Side-chain substitutions in a minibinder for a DsrE/DsrF family protein

The target was an intracellular sulfur oxidation protein of the DsrE/DsrF family, from Flavobacteriaceae. The binder was a 78-residue miniprotein that faced it with two helices. All structures and binding outcomes described here were computed from models of the complex, and none was measured.

Target sequence: MNKVTSLAFFFMATSLLTAQEWETPVIQGYGKIKYFKDVAEQPDSTLKYNLIFDVKDSGEKDGVNAGLFKIARTINMLGAAKIALENIKIVAALHGEATFVALNEEKYQEKYGKLNPNAELIRRLNEFGVKLFICAQATASRNISAEDLNPDVELALSALSVLSNYQLRGYILMP

Starting binder sequence: MTEIERQIAEVRETSNALIEIRGAKFRQLVIAKQESAAKGRKGKSAEEKRLEAEIEAIMKELLVLRKQLLALLKEQKQ

Predicted structure:
Amino acid sequence: MNKVTSLAFFFMATSLLTAQEWETPVIQGYGKIKYFKDVAEQPDSTLKYNLIFDVKDSGEKDGVNAGLFKIARTINMLGAAKIALENIKIVAALHGEATFVALNEEKYQEKYGKLNPNAELIRRLNEFGVKLFICAQATASRNISAEDLNPDVELALSALSVLSNYQLRGYILMP
Amino acid sequence: MTEIERQIAEVRETSNALIEIRGAKFRQLVIAKQESAAKGRKGKSAEEKRLEAEIEAIMKELLVLRKQLLALLKEQKQ
């Protein structure tokens, strides 16, 4: 029996144990992912990931809006799998109960008595190139003006037009 | 096309060009951070610091352009 073979097996086992930590390789600090090499389905490097998210609920995860968390996790998952970042195109429609997530710091503090916990995440998503659209119907019905909004979000006529336009442009609607 | 419509189009075009430049710099920054982590570096590299400063400068320019766009859109409603 060859001693060199036994040493190689021990070294490989040690390397596998260090590869399973939570990470945020692209959107740092938000949307943690644990990467597993040995799974049946992986992100596919031959695909372009043109994705649209419908962010309408107020639920939270890890201290931020759960819909925004999911966007960050998606980007981090694709990045951990080494998908070319230029092949990741993401759009989000913010409306419904999620409308208040897009308030600037002044208006968020006025409404909730604290700094907007989503503000840094929105900035990091914007820096990556996520197109964050806020529904003008939702802001109008809530008496939110364009000046009351986080500068990293853009007004769209309606979340309905964002969702329909981008799906017709070939973006895949994410749950 | 009115003059205000032309000004709006120019602000949007300039903003879109800056957004594309920022996106490319951000992707470079992610790669630079991954390389630093792979090498065990504890502080930011010179490249990371440069890219962060360039991205921040673009973000400030985009904020100015957003304010200009909102003012033009308000003027157009008259």
């Amino acid at each position: 029996m060859n001693k060199v073979t036994s040493l190689a097996f021990f070294f490989m086992a040690t390397s596998l144990l260090t590869a399973q930590e939570w990470e945020t390789p692209v959107i740092q600090g938000y949307g943690k992912i644990k990467y597993f090499k040995d799974v049946a389905e992986q992100p596919d490097s031959t695909l372009k990931y043109n994705l649209i998210f419908d962010v309408k609920d107020s639920g939270e995860k890890d201290g931020v809006n759960a819909g925004l968390f999911k966007i960050a996790r998606t980007i981090n998952m694709l990045g951990a799998a080494k998908i070319a970042l230029e092949n990741i195109k993401i759009v989000a429609a913010l409306h419904g109960e999620a409308t208040f997530v897009a308030l600037n710091e002044e208006k968020y503090q006025e409404k909730y008595g604290k700094l907007n916990p989503n503000a840094e995440l929105i900035r990091r998503l914007n820096e990556f190139g996520v197109k964050l659209f806020i529904c003008a119907q939702a802001t109008a019905s809530r008496n939110i003006s364009a000046e009351d909004l986080n500068p990293d979000v853009e007004l769209a006529l309606s979340a309905l037009s964002v969702l329909s336009n981008y799906q017709l442009r070939g973006y895949i609607l994410m749950p | 096309m009115t003059e205000i419509e032309r000004q709006i189009a120019e602000v949007r075009e300039t903003s879109n060009a800056l957004i594309e430049i920022r996106g490319a710099k951000f992707r470079q920054l992610v790669i630079a951070k991954q390389e630093s982590a792979a090498k065990g570096r504890k502080g930011k590299s010179a490249e990371e610091k440069r890219l962060e400063a360039e991205i921040e400068a673009i973000m400030k320019e985009l904020l100015v352009l957003r304010k200009q766009l909102l003012a033009l859109l308000k003027e157009q409603k008259q």

The site combined loops and helices of the target. The binder's first helix lay against target Asn126, Glu127 and Phe128 and reached the loops bearing Leu85, Glu86 and Gln28. Its second helix ran from target Glu127 past Pro151 to Ala146 and Glu147. Each mutant was made from the best design so far and compared with it.

Mutant 1. Ser45Thr, in a loop of the binder, had a neutral influence on predicted binding. Neither serine nor threonine made a lasting contact with the target, so the added methyl group presumably had nothing to act on. The starting design was retained.

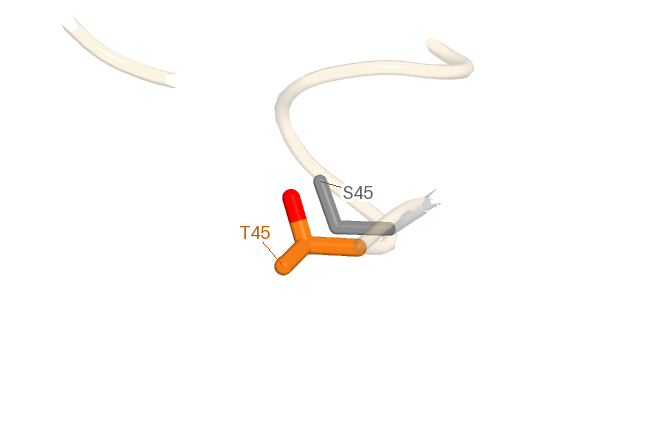
Ser45Thr is shown with the old side chain in gray and the new in orange, while target residues, blue in these close-ups, are too distant to appear. Throughout, dashed lines are the polar contacts of just the one model drawn; the description keeps to bonds found in a majority of the models.

Mutant 2. With Arg27Tyr in the first helix, the binder was predicted to bind far more loosely. Arginine had rested against target Leu85 and Glu86, whereas the mutant could not be placed reliably on the target. A broad, rigid ring may have fitted poorly where a flexible chain had lain. Arg27 was retained.

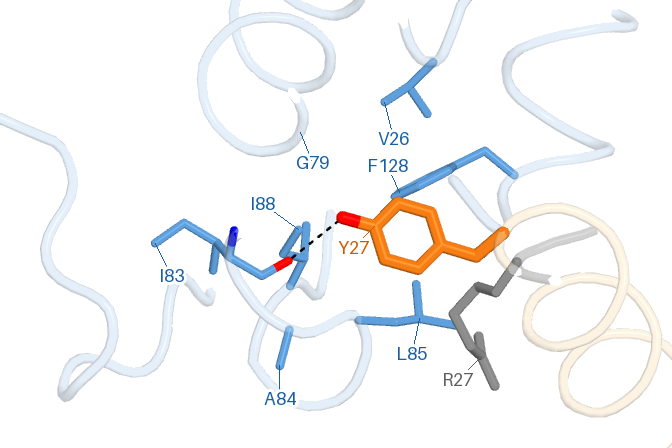
Arg27Tyr is shown near target Val26, Ala84, Leu85 and Phe128.

Mutant 3. When Arg66Ser was made in the second helix, predicted affinity decreased sharply. Arginine had donated hydrogen bonds to the backbone of target Ala146 and Val153 and leaned on Pro151. The mutant gave no dependable model of the complex, probably because serine was too short to reach that backbone. The substitution was discarded.

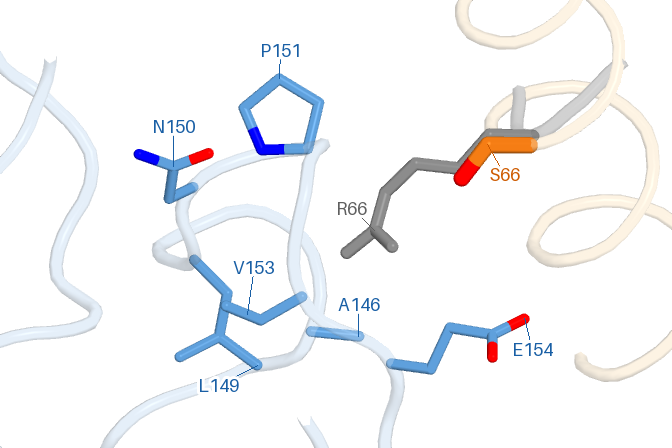
Arg66Ser is overlaid on the earlier design's pose, beside target Ala146, Pro151 and Val153.

Mutant 4. Ile19Lys, in the first helix, increased predicted affinity greatly. Isoleucine had made no persistent contact, but lysine formed a salt bridge with target Glu154. Its long, positively charged side chain apparently recruited a carboxylate that the binder had left unused. This mutant became the best design so far.

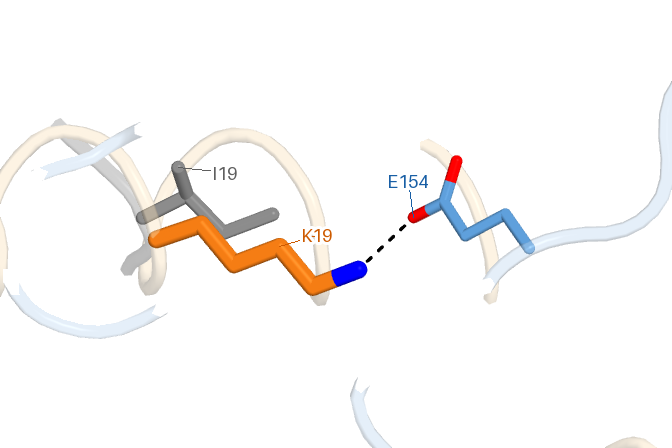
Ile19Lys is shown with target Glu154.

Mutant 5. Benchmarked against the best design so far, Val30Tyr ranked lower for predicted binding. Like valine, tyrosine lay against target Val26 and Leu85, and it added a hydrogen bond to the backbone of Gly79. Elsewhere, binder Phe26 gained contact with target Val26, while binder Met59 lost contact with target Arg123. The contacts did not clearly explain the decline, although the larger ring may have shifted the binder's seating. Val30 was retained.

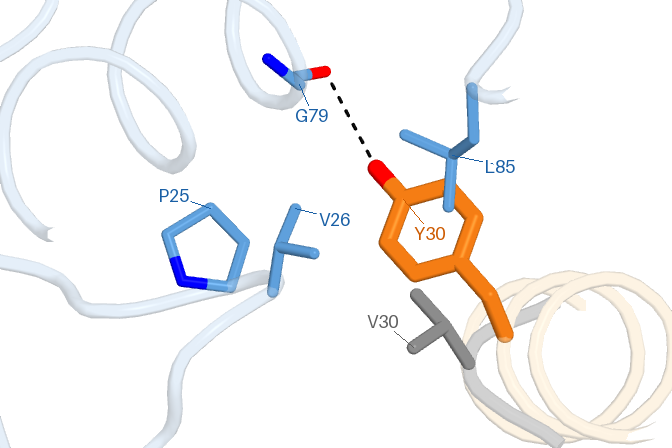
Val30Tyr is shown among target Pro25, Val26, Gly79 and Leu85.

Mutant 6. With Val30Asn, Gln34His and Leu70Lys together, predicted engagement with the target faded markedly. Val30 had nestled against target Val26 and Leu85, while Gln34 had only grazed Pro25, and Leu70 had only grazed Ala146 and Glu147. No trustworthy arrangement emerged for the mutant. A polar amide at a hydrophobic contact was a plausible cause, but the substitutions were not tested separately. None was kept.

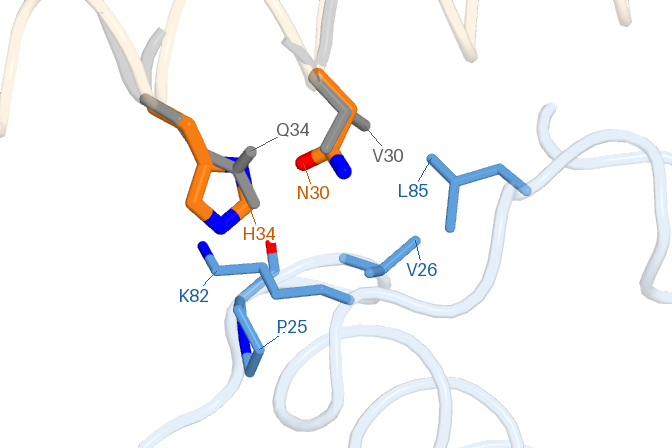
Val30Asn and Gln34His are overlaid on the earlier design's pose, near target Pro25, Val26, Lys82 and Leu85.

Mutant 7. Arg22Tyr, in the first helix, strongly disfavored binding in the prediction. Arginine had hydrogen-bonded to the backbone of target Asn126 and lain along Asn126 and Glu127. With tyrosine, the binder's placement was uncertain. The phenol ring probably could not reproduce the reach and hydrogen bonding of arginine, which stayed in the design.

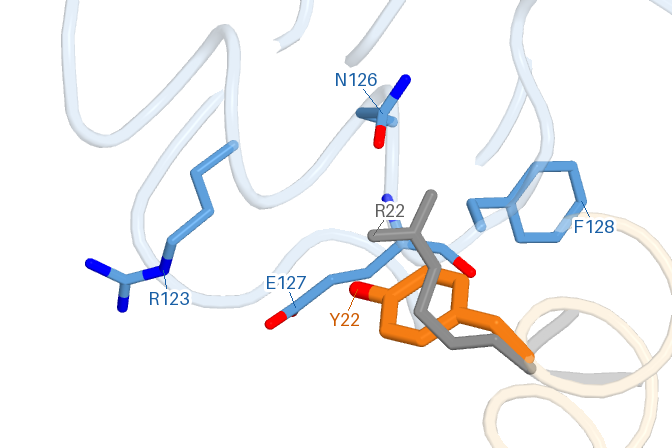
Arg22Tyr is overlaid on the earlier design's pose, beside target Arg123, Asn126, Glu127 and Phe128.

Mutant 8. The binder carrying Lys19Val, Lys33Glu and Leu70Val was predicted to bind much more loosely. Glu33 hydrogen-bonded to target Gln28, and Val70 pressed against Glu147, where their predecessors had made only glancing contact. Val19, however, lost the salt bridge to target Glu154. Mutant 4 made that loss a likely contributor, though its share could not be isolated. All three substitutions were discarded.

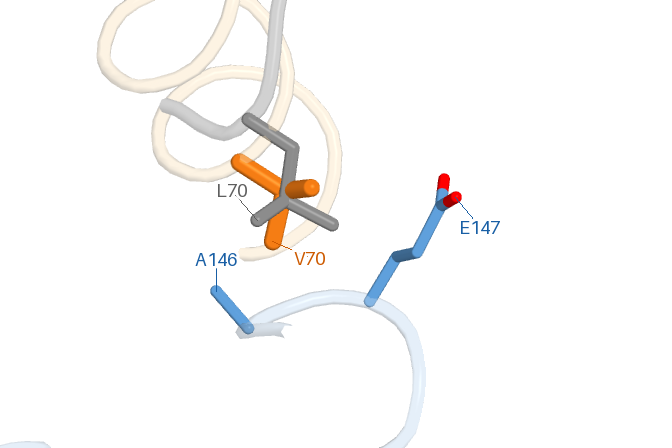
Leu70Val is shown with target Ala146 and Glu147.

Mutant 9. When Met59Arg was introduced into the second helix, predicted affinity rose substantially. Methionine had lain against target Arg123 and Glu127. Arginine kept the contact with Arg123 and formed a salt bridge with Asp152, which apparently outweighed the cost of bringing two positive charges close together. This mutant became the best design so far.

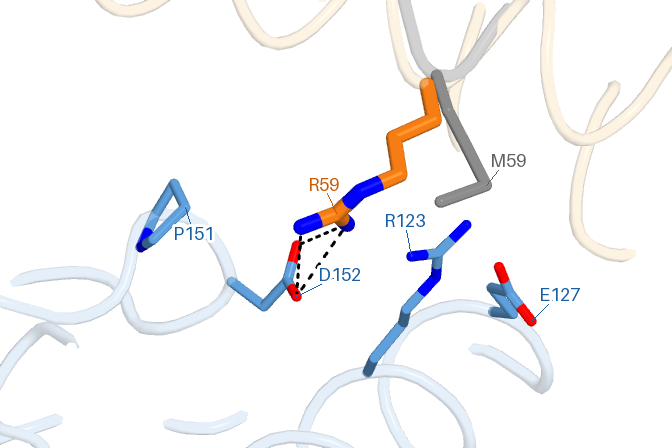
Met59Arg is shown among target Arg123, Glu127, Pro151 and Asp152.

Mutant 10. Arg27Ile, Ile31Tyr and Gln34His, combined in the first helix, increased predicted affinity. Ile27 preserved the contacts with target Leu85 and Glu86 and also reached Phe128. Ile31 had had no stable partner, but Tyr31 lay against Leu85 and hydrogen-bonded to its backbone and to Glu86. Gln34 had merely brushed target Lys82, whereas His34 rested on Pro25 and hydrogen-bonded to its backbone. Rings bearing polar groups seemed to suit these loops, but no single substitution could be credited. All three were carried forward.

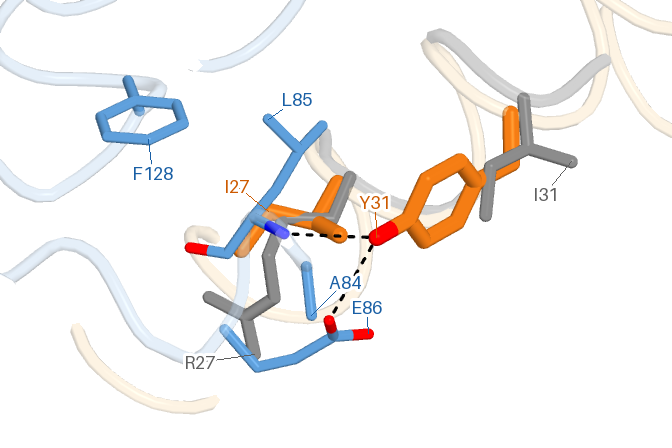
Arg27Ile and Ile31Tyr are shown with target Ala84, Leu85, Glu86 and Phe128.

Mutant 11. Against the best design so far, the reversion Arg59Met ranked lower for predicted binding. Methionine held no lasting contact, giving up both target Arg123 and the salt bridge to Asp152. Binder Glu56 also lost its salt bridge to target Arg123, and binder Lys33 its hydrogen bond to target Gln28. Arginine thus appeared to support a small network of charges, and it was retained.

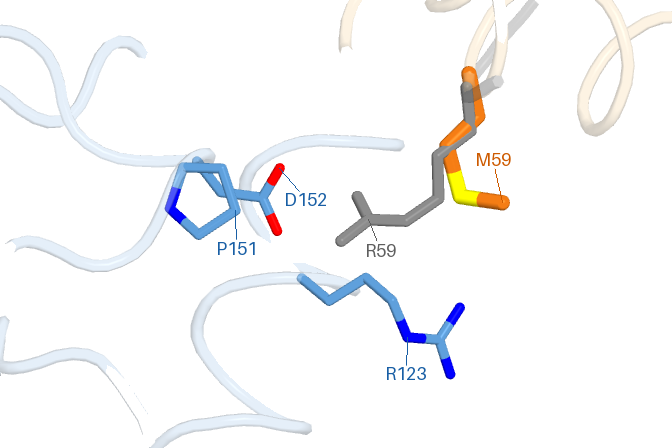
Arg59Met is shown near target Arg123, Pro151 and Asp152.

Mutant 12. With Lys19His, Phe26Asn and Leu63Ala, modeled engagement with the target fell steeply. His19 exchanged the Glu154 salt bridge for a hydrogen bond to target Asn126 and contact with Asn126 and Gly129. Asn26 still touched target Glu127 and Phe128, though without an aromatic surface, and Ala63 no longer reached Pro151. Binder Arg22 lost its hold on Asn126, and Lys33 its bond to Gln28. Lost charge pairing and reduced hydrophobic packing may both have contributed. The mutant was discarded.

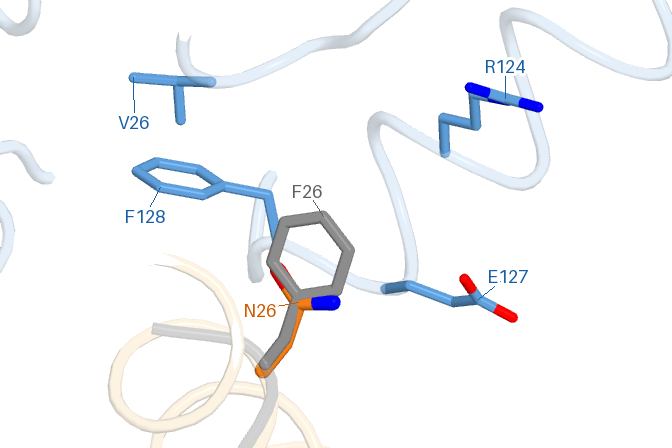
Phe26Asn is shown with target Val26, Arg124, Glu127 and Phe128.

Mutant 13. Lys19His alone disfavored predicted binding. Histidine, shorter than lysine and mostly uncharged at neutral pH, settled against target Asn126 and Gly129 without pairing with Glu154. Binder Arg66 moved its backbone hydrogen bonds from target Ala146 and Leu149 to Asn150, Pro151 and Val153, and Lys33 again lost Gln28. The decline was milder than in mutant 12, suggesting that Phe26Asn, Leu63Ala or both had added to the loss there. Lys19 was retained.

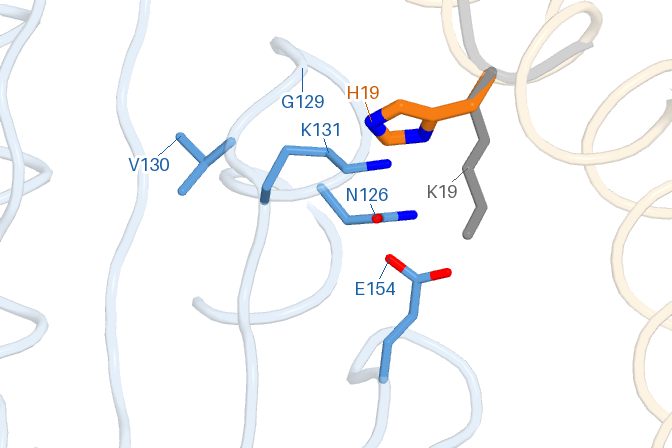
Lys19His is shown near target Asn126, Gly129 and Glu154.

Mutant 14. With Phe26Glu, Val30Asn and Tyr31Ala, the binder was expected to bind far more weakly. Phe26 had covered target Glu127 and Phe128, Val30 had met Val26 and Leu85, and Tyr31 had engaged Leu85 and Glu86. The mutant's position on the target could not be established. Together the substitutions removed much nonpolar surface and may have put a negative charge beside Glu127, but their individual costs were unknown. None was kept.

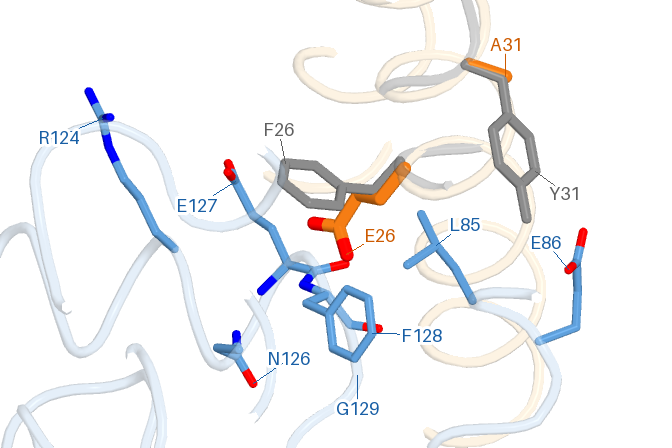
Phe26Glu and Tyr31Ala are overlaid on the earlier design's pose, near target Leu85, Glu86, Glu127 and Phe128.

Mutant 15. When Ile27Val was made, predicted affinity stayed about the same. Valine maintained contact with target Leu85 and Glu86 but fell short of Phe128, suggesting that this last contact contributed little. Ile27 remained in the design.

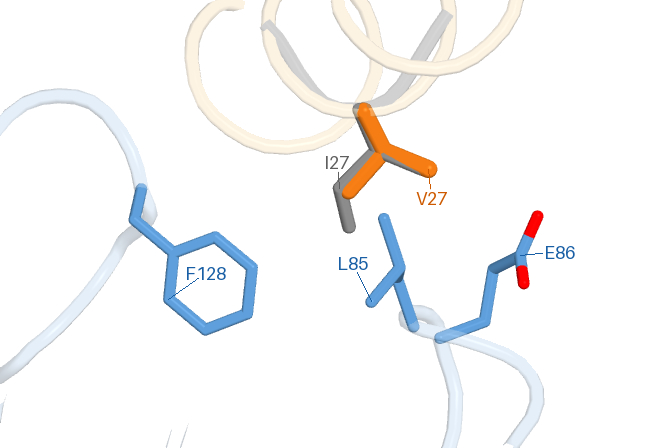
Ile27Val is shown with target Leu85, Glu86 and Phe128.

The best design overall was mutant 10, which carried Ile19Lys, Arg27Ile, Ile31Tyr, Gln34His and Met59Arg. It was predicted to bind far better than the starting design, and its interface was modeled with confidence.

Final binder sequence: MTEIERQIAEVRETSNALKEIRGAKFIQLVYAKHESAAKGRKGKSAEEKRLEAEIEAIRKELLVLRKQLLALLKEQKQ

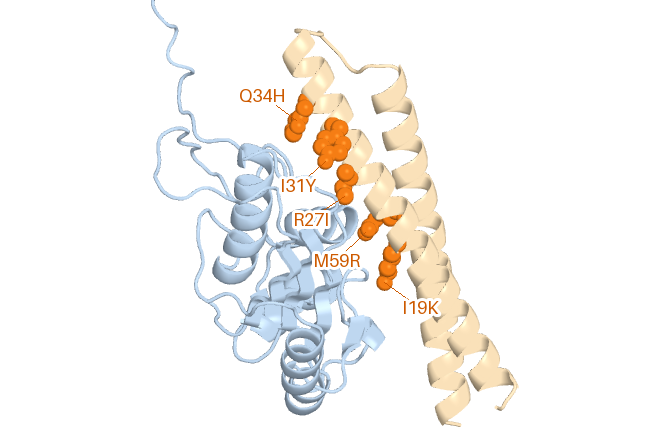
The final complex is shown with the target in pale blue, the binder in pale orange and the side chains that differ from the start as orange spheres.

For this target, the predictions favored long, positively charged binder side chains at four positions: Lys19 paired with target Glu154, Arg59 paired with Asp152, Arg22 bonded to the backbone of Asn126, and Arg66 bonded to the backbone around Ala146 and Leu149. Binder Glu56 and Lys74 formed further salt bridges, with target Arg123 and Glu147, but were never varied.

Near target Val26 and Leu85, the predictions favored compact hydrophobic residues, with valine at binder position 30 and isoleucine or valine at 27. Binder Tyr31 and His34 added packing and hydrogen bonds to the neighboring loops, while Phe26 covered target Phe128 and Leu63 covered Pro151. The evidence for these last four came only from combined substitutions.

The changes to avoid, according to the models, were tyrosine at 22, 27 or 30, serine at 66, and loss of the positive charge at 19 or 59. Less certainly, the predictions also argued against polar residues at 26 and 30 and against trimming 31 or 63 to alanine.